The target is ribonuclease H from Pleosporales.

Target sequence: MVVYIDGACRSNGTPSAKSSYGIYFGEGSPYNSAGLIESSIPQTSTRAEIEALKHALDIIEDITDKDLRLQHIKIATDSSYLVDAMSTHIYKWIENGGQGSRGKIRHFDRLKEIHRKLDYMEYGDEGGREVEFWLIPREMNREADGLANAALDQMEACSTSH

Starting binder sequence: MSASEYLNEEDRRILAAAGGDPVELARGLIRLVAREEDEGLLNDAEARRRLYRRLFGVAASYGEEAKELFYDMLWEYRRRRRAR

Backbone model:
Amino acid sequence: MVVYIDGACRSNGTPSAKSSYGIYFGEGSPYNSAGLIESSIPQTSTRAEIEALKHALDIIEDITDKDLRLQHIKIATDSSYLVDAMSTHIYKWIENGGQGSRGKIRHFDRLKEIHRKLDYMEYGDEGGREVEFWLIPREMNREADGLANAALDQMEACSTSH
Amino acid sequence: MSASEYLNEEDRRILAAAGGDPVELARGLIRLVAREEDEGLLNDAEARRRLYRRLFGVAASYGEEAKELFYDMLWEYRRRRRAR
């Protein structure tokens, strides 16, 4: 199973920033998903990528709990930050209590939560789900990007109509 | 479905050696994981899934806290092995 994820953030770096996630399983899939990221969560491009992963893992867990034949999962993302964070750096960060060379790692508590879920899917009680990250070019992530932006478009359309 | 995993002779030996101590149980289970890896018996995800499901079942016989302890110690074991 290959799942494409994207986080989008409009007006990034400003107080009016708004962000969303897009999750693409395939053309016509009922599992395709998108939504706005809750305002209590930091509205940044980096955080949006992290939240897209969290939402995707929730859906993937639901699918794979119901179909044990789905043991090989690839999460496609155009975020090199996310791939490096989740595949390599997270182990050292957890060992060091979320401290990096420049102080506390941003979003560490969320990254640790996601890592535990991901690792438990592979090595936990009902483990054996192989989950791999696949860094892809942005051009290959158009559907997930489209879903994320559609969620933002819907929000803006509602605001503009008044 | 059955609430417990099927226990083999080795699982019973590990439980007996633990003497009701969840830390000693987890250590015994981790030694089993290490041996299976060293013998090349965990080469695919399905083999790992079957083993871990069984061992988490053994840990669960001491309750949910023992399962969590085993997972935490297993995570640390895998981290150290990866660093080699």
């Amino acid at each position: 199973m290959v799942v494409y994820i994207d986080g989008a953030c409009r007006s990034n770096g400003t107080p009016s920033a708004k962000s969303s996630y897009g999750i693409y399983f395939g053309e016509g899939s009922p599992y395709n998903s998108a939504g706005l990221i809750e305002s209590s969560i930091p509205q940044t491009s980096t955080r949006a990528e992290i939240e897209a992963l969290k939402h995707a893992l929730d859906i993937i867990e639901d699918i794979t709990d119901k179909d044990l034949r789905l043991q090989h999962i690839k999460i496609a993302t155009d975020s090199s930050y996310l791939v490096d964070a989740m595949s390599t750096h997270i182990y050292k960060w957890i060992e060091n209590g979320g401290q990096g060379s420049r102080g506390k790692i941003r979003h560490f508590d969320r990254l640790k939560e996601i890592h535990r879920k991901l690792d438990y899917m592979e090595y936990g009680d009902e483990g054996g789900r192989e989950v791999e990250f696949w860094l892809i070019p942005r051009e290959m992530n158009r559907e997930a990007d489209g879903l994320a932006n559609a969620a933002l478009d819907q929000m803006e359309a509602c605001s503009t109509s008044h | 479905m059955s609430a417990s995993e099927y226990l083999n002779e080795e699982d019973r030996r590990i439980l007996a050696a633990a003497g009701g101590d969840p830390v000693e149980l987890a250590r015994g289970l981790i030694r089993l994981v290490a041996r299976e890896e060293d013998e090349g018996l965990l080469n695919d995800a399905e083999a790992r899934r079957r083993l871990y499901r069984r061992l988490f079942g053994v840990a669960a016989s001491y309750g949910e806290e023992a399962k969590e302890l085993f997972y935490d110690m297993l995570w640390e074991y895998r981290r150290r092995r990866r660093a080699r």

All structures and mutation effects described here are computed predictions, not measurements.

## Mutant 1

Problem: Would swapping the starting binder, our parent sequence, for Arg78Tyr + Arg82Met improve predicted binding?

Solution: No, it is a large setback. On binder helix 4, Arg78 forms a salt bridge with target Asp119 and packs against target Tyr123, while Arg82 hydrogen-bonds to target Tyr91. The mutant removes both positive charges and has no reliable pose. This pair alone cannot show which loss matters.

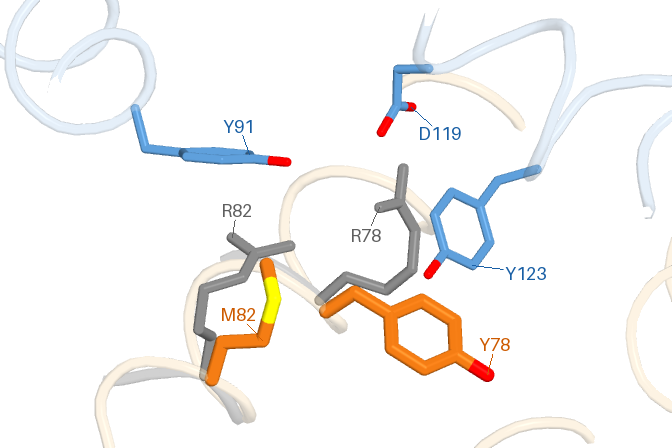
Arg78Tyr + Arg82Met overlaid on the parent pose near target Tyr91, Asp119 and Tyr123, with old side chains gray, new ones orange and target residues blue. These views use one predicted model apiece and draw its polar contacts as dashes; some don't hold up in repeat predictions, and the text doesn't count them.

## Mutant 2

Problem: Is Trp75Met predicted to bind less well than the parent sequence?

Solution: Yes, much weaker binding is predicted. Trp75, on binder helix 4, rests against the target's Tyr91, Ile94 and Asp119 and hydrogen-bonds to its His115. Methionine offers neither a flat ring nor a hydrogen-bond donor, which may explain why no convincing complex emerges.

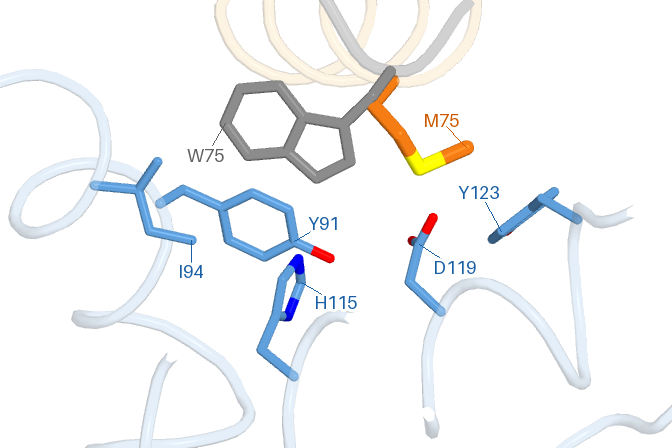
Trp75Met overlaid on the parent pose near target Tyr91, Ile94, His115 and Asp119.

## Mutant 3

Problem: What would you expect from Tyr52Trp?

Solution: Expect roughly unchanged binding. Tyr52, on binder helix 3, packs against target Tyr123. Tryptophan keeps that contact, hydrogen-bonds to the same residue's backbone and reaches target Gly124, while binder Arg82 loses its hydrogen bond. Either ring seems to fit, and the parent sequence stays.

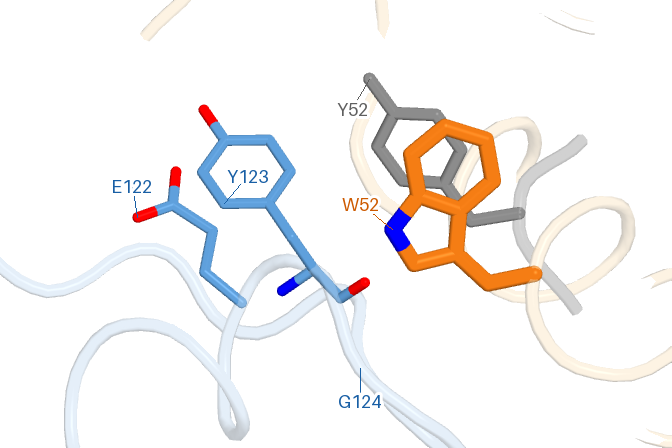
Tyr52Trp beside target Glu122, Tyr123 and Gly124.

## Mutant 4

Problem: Judge Arg78Lys + Arg82Asp: does predicted binding drop?

Solution: Yes, it drops sharply, and the pose becomes uncertain. Lysine keeps the charge facing target Asp119 but lacks arginine's flat, multipronged tip. Aspartate shortens the side chain that reaches target Tyr91 and reverses its charge. Either could be responsible.

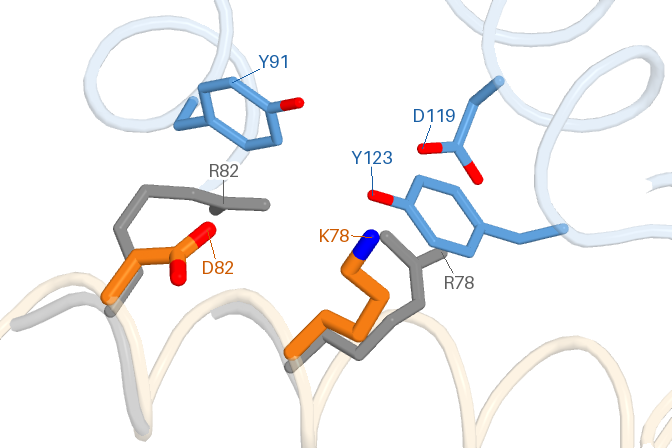
Arg78Lys + Arg82Asp overlaid on the parent pose near target Tyr91, Asp119 and Tyr123.

## Mutant 5

Problem: Would swapping the parent sequence for Arg78Tyr alone improve predicted binding?

Solution: No, it is a major setback. Even with binder Arg82 intact, no dependable pose is found, so this mutation is enough to reproduce the result of mutant 1. Tyrosine cannot form a salt bridge with target Asp119, a likely cause.

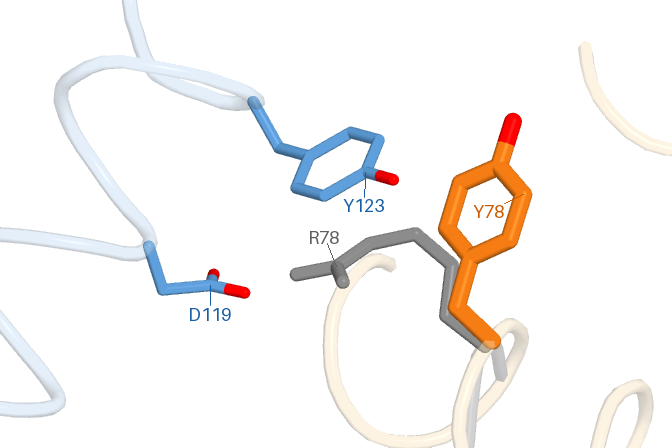
Arg78Tyr overlaid on the parent pose near target Asp119 and Tyr123.

## Mutant 6

Problem: Is Tyr52Arg + Tyr71Val expected to bind less well than the parent sequence?

Solution: Yes, far weaker binding is expected, with no clear placement on the target. Binder Tyr71, on helix 4, hydrogen-bonds to target Asp119 and packs against target Tyr120; valine is short and has no hydroxyl. Arginine meanwhile replaces the ring lying on target Tyr123. The two effects cannot be separated.

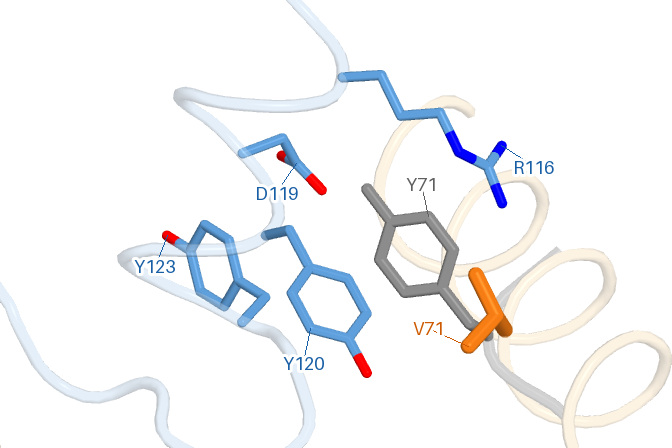
Tyr71Val overlaid on the parent pose near target Arg116, Asp119, Tyr120 and Tyr123.

## Mutant 7

Problem: What would you expect from Arg78Phe?

Solution: Much weaker binding is expected, with no trustworthy pose. Phenylalanine could in principle pack against target Tyr123, but it offers target Asp119 no polar partner. Together with Arg78Tyr, this suggests that a ring cannot stand in for the salt bridge.

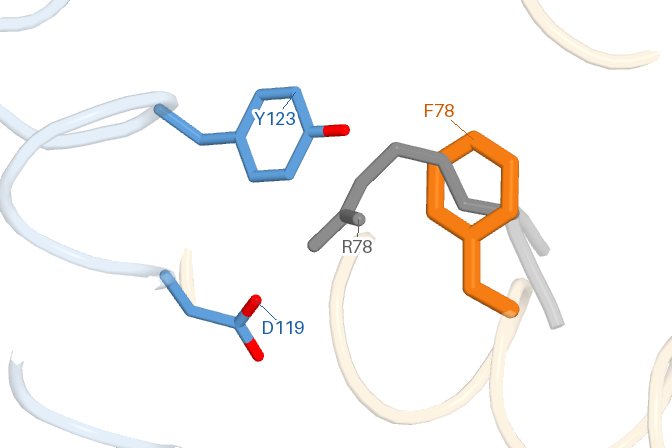
Arg78Phe with target Asp119 and Tyr123.

## Mutant 8

Problem: Judge Phe56Ser: does predicted binding drop?

Solution: Yes, it drops steeply. Phe56, on binder helix 3, lies against the target loop at Gly124 and Asp125. Glycine leaves backbone exposed for a broad ring to cover. Small, polar serine probably cannot do that, and the mutant has no well-defined pose.

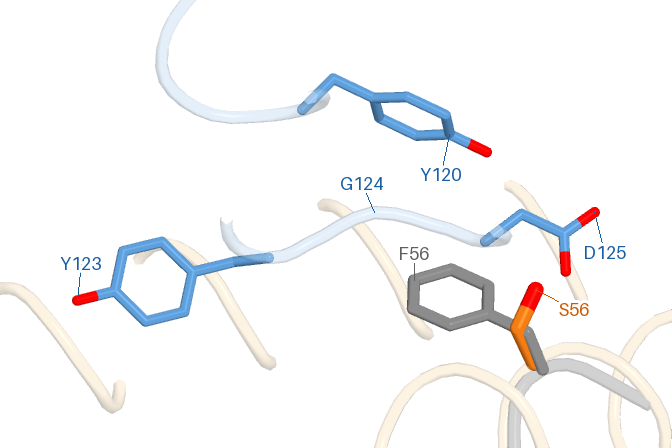
Phe56Ser overlaid on the parent pose near target Tyr123, Gly124 and Asp125.

## Mutant 9

Problem: Would swapping the parent sequence for Ala45Lys improve predicted binding?

Solution: Yes, it is a large improvement. Ala45, on binder helix 3, only packs against Glu130 on a target strand. Lysine keeps that contact and adds a salt bridge, plausibly the main gain.

Other contacts shift too. Binder Tyr71 gains a hydrogen bond to the backbone of target Tyr120, and binder Trp75 now touches target Arg116. Binder Arg49 leaves target Gly127, and binder Arg82 loses its hydrogen bond. Binder Arg48, originally paired with target Glu130, now pairs with target Glu122. Ala45Lys is carried forward in the new parent sequence.

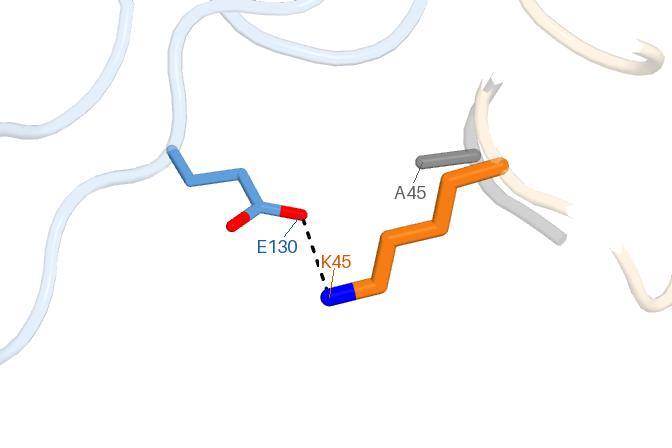
Ala45Lys beside target Glu130, with the old binder overlaid on the new pose.

## Mutant 10

Problem: Is Lys67Asp + Arg82Lys predicted to bind less well than the parent sequence?

Solution: Yes, much weaker binding is predicted, and no reliable complex is found. Lys67, on binder helix 4, forms a salt bridge with target Asp125, so aspartate would put like charges together. That seems the likelier cause, though lysine at 82 may also disturb packing against target Tyr91.

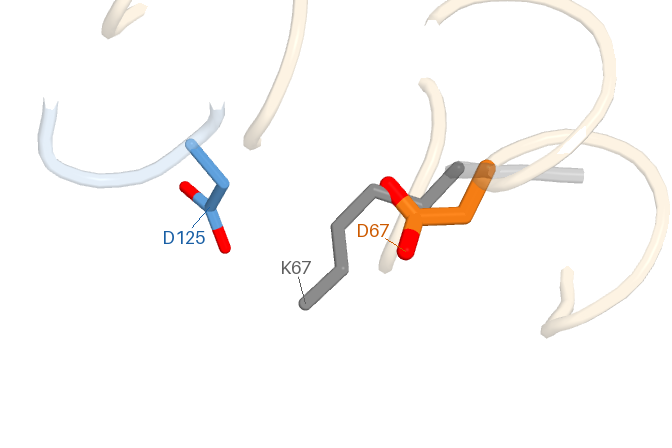
Lys67Asp overlaid on the parent pose near target Asp125.

## Mutant 11

Problem: What would you expect from Arg48Asn + Ala83Gln?

Solution: Much weaker binding is expected. Arg48, on binder helix 3, pairs with target Glu122 and packs against target Tyr123, whereas the shorter, neutral asparagine makes no lasting contact. At the end of binder helix 4, Gln83 hydrogen-bonds to target Glu95, which alanine only grazes. Binder Lys67 also stops packing against target Asp125. The losses apparently outweigh the new bond, though neither mutation is tested alone.

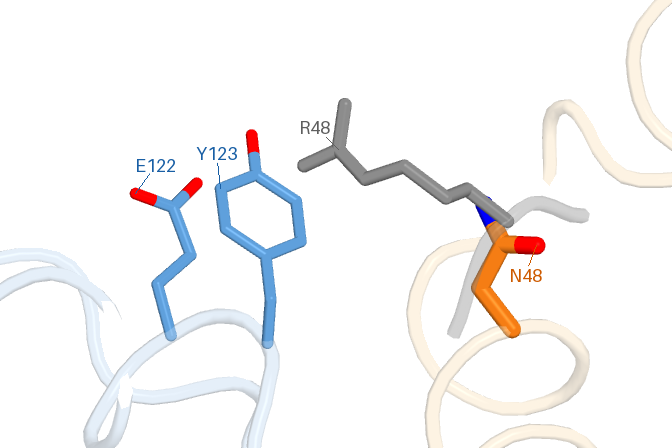
Arg48Asn beside target Glu122 and Tyr123.

## Mutant 12

Problem: Judge Phe56Val + Ala83Lys: does predicted binding drop?

Solution: Yes, it falls a long way, leaving no credible pose. Valine is hydrophobic but probably too small to cover target Gly124 and Asp125, in keeping with Phe56Ser. Lysine could in principle pair with target Glu95, but its own effect is unknown.

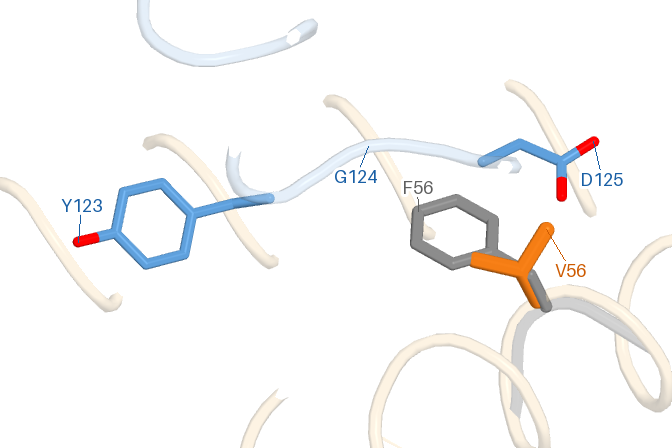
Phe56Val overlaid on the parent pose near target Tyr123, Gly124 and Asp125.

## Mutant 13

Problem: Would swapping the parent sequence for Trp75Gln improve predicted binding?

Solution: No, it is a severe setback, with the pose unresolved. Binder Trp75 now packs against the target's Ile94, His115, Arg116 and Asp119. Glutamine can donate hydrogen bonds but, like methionine, has no ring, suggesting that this helical surface needs a broad, rigid side chain.

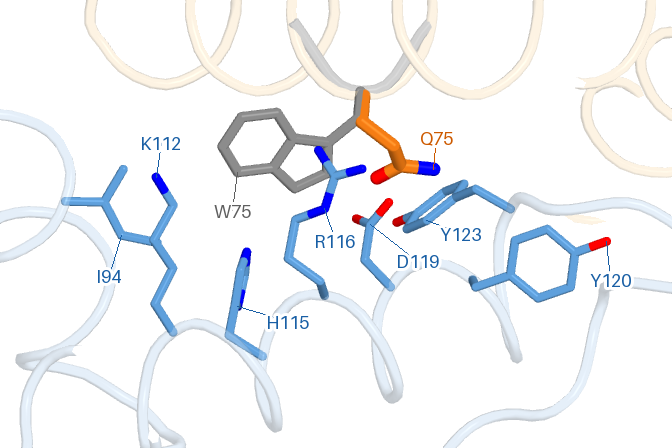
Trp75Gln overlaid on the parent pose near target Ile94, His115, Arg116 and Asp119.

## Mutant 14

Problem: Is Arg49Val expected to bind less well than the parent sequence?

Solution: No, comparable binding is expected. Arg49, on binder helix 3, hydrogen-bonds to target Gln71 and touches target Gly128. Valine gives up the bond, keeps the glycine contact and adds target Tyr123. Binder Lys45 gains a salt bridge to target Glu122, and binder Arg53 bonds to the backbone of target Gly127. However, binder Arg48 leaves target Tyr123, and binder Arg79 loses its salt bridge to target Glu95. These exchanges seem to balance, and the parent sequence stays.

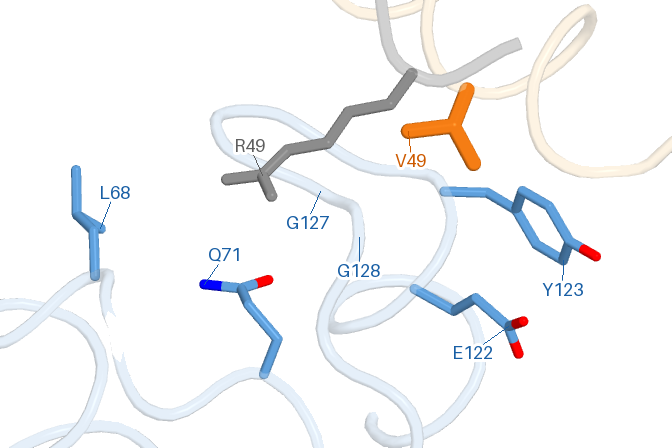
Arg49Val near target Gln71, Tyr123, Gly127 and Gly128.

## Mutant 15

Problem: What would you expect from Asp72Ser + Trp75Tyr?

Solution: Stronger binding is expected. On binder helix 4, serine gives up Asp72's salt bridge with target Arg116 and makes no persistent contact. Tyr75 no longer reaches target Ile94, but it packs against the target's His115, Arg116 and Asp119 and hydrogen-bonds to that histidine. A ring with a polar group plausibly suits this patch, although neither mutation can be credited alone. Both are carried forward.

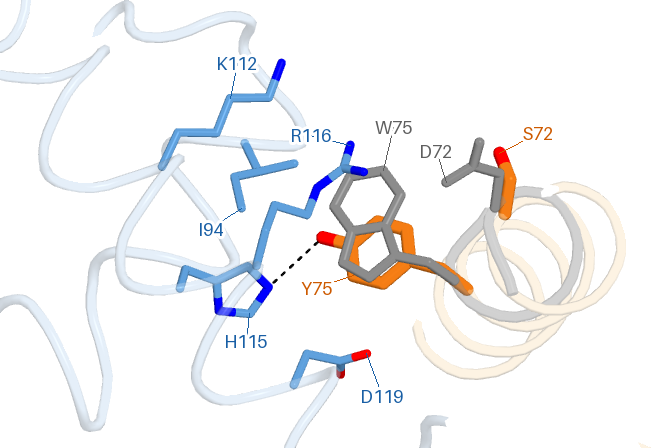
Asp72Ser + Trp75Tyr near target Ile94, His115, Arg116 and Asp119.

## What the predictions favor

The best design overall carries Ala45Lys + Asp72Ser + Trp75Tyr and is predicted to bind far better than the starting binder, with a confidently modelled interface.

Final binder sequence: MSASEYLNEEDRRILAAAGGDPVELARGLIRLVAREEDEGLLNDKEARRRLYRRLFGVAASYGEEAKELFYSMLYEYRRRRRAR

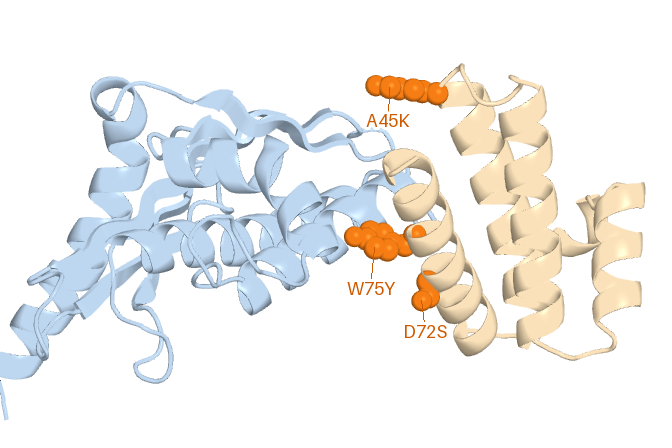
The final complex, with the target pale blue, the binder pale orange and the mutated side chains as orange spheres.

The predictions favor positive charges facing the target's acidic residues. Single mutations support binder Lys45 opposite target Glu130 and binder Arg78 opposite target Asp119. Paired mutations give less direct support for binder Arg48 at target Glu122 and binder Lys67 at target Asp125.

They also favor aromatic rings along the target's His115 to Tyr123 helix and the following loop. Binder position 75 suits tryptophan or, alongside Ser72, tyrosine. Position 56 suits phenylalanine, and position 52 accepts tyrosine or tryptophan. Binder Tyr71 appears worth keeping for its hydrogen bonds and packing, though it is never mutated alone.

Binder position 49 tolerates valine, and the salt bridge from position 72 appears dispensable when Tyr75 is present. The changes to avoid, by these predictions, are rings at binder position 78, small side chains at 56, ringless ones at 75 and, probably, neutralizing 48 or reversing the charge at 67.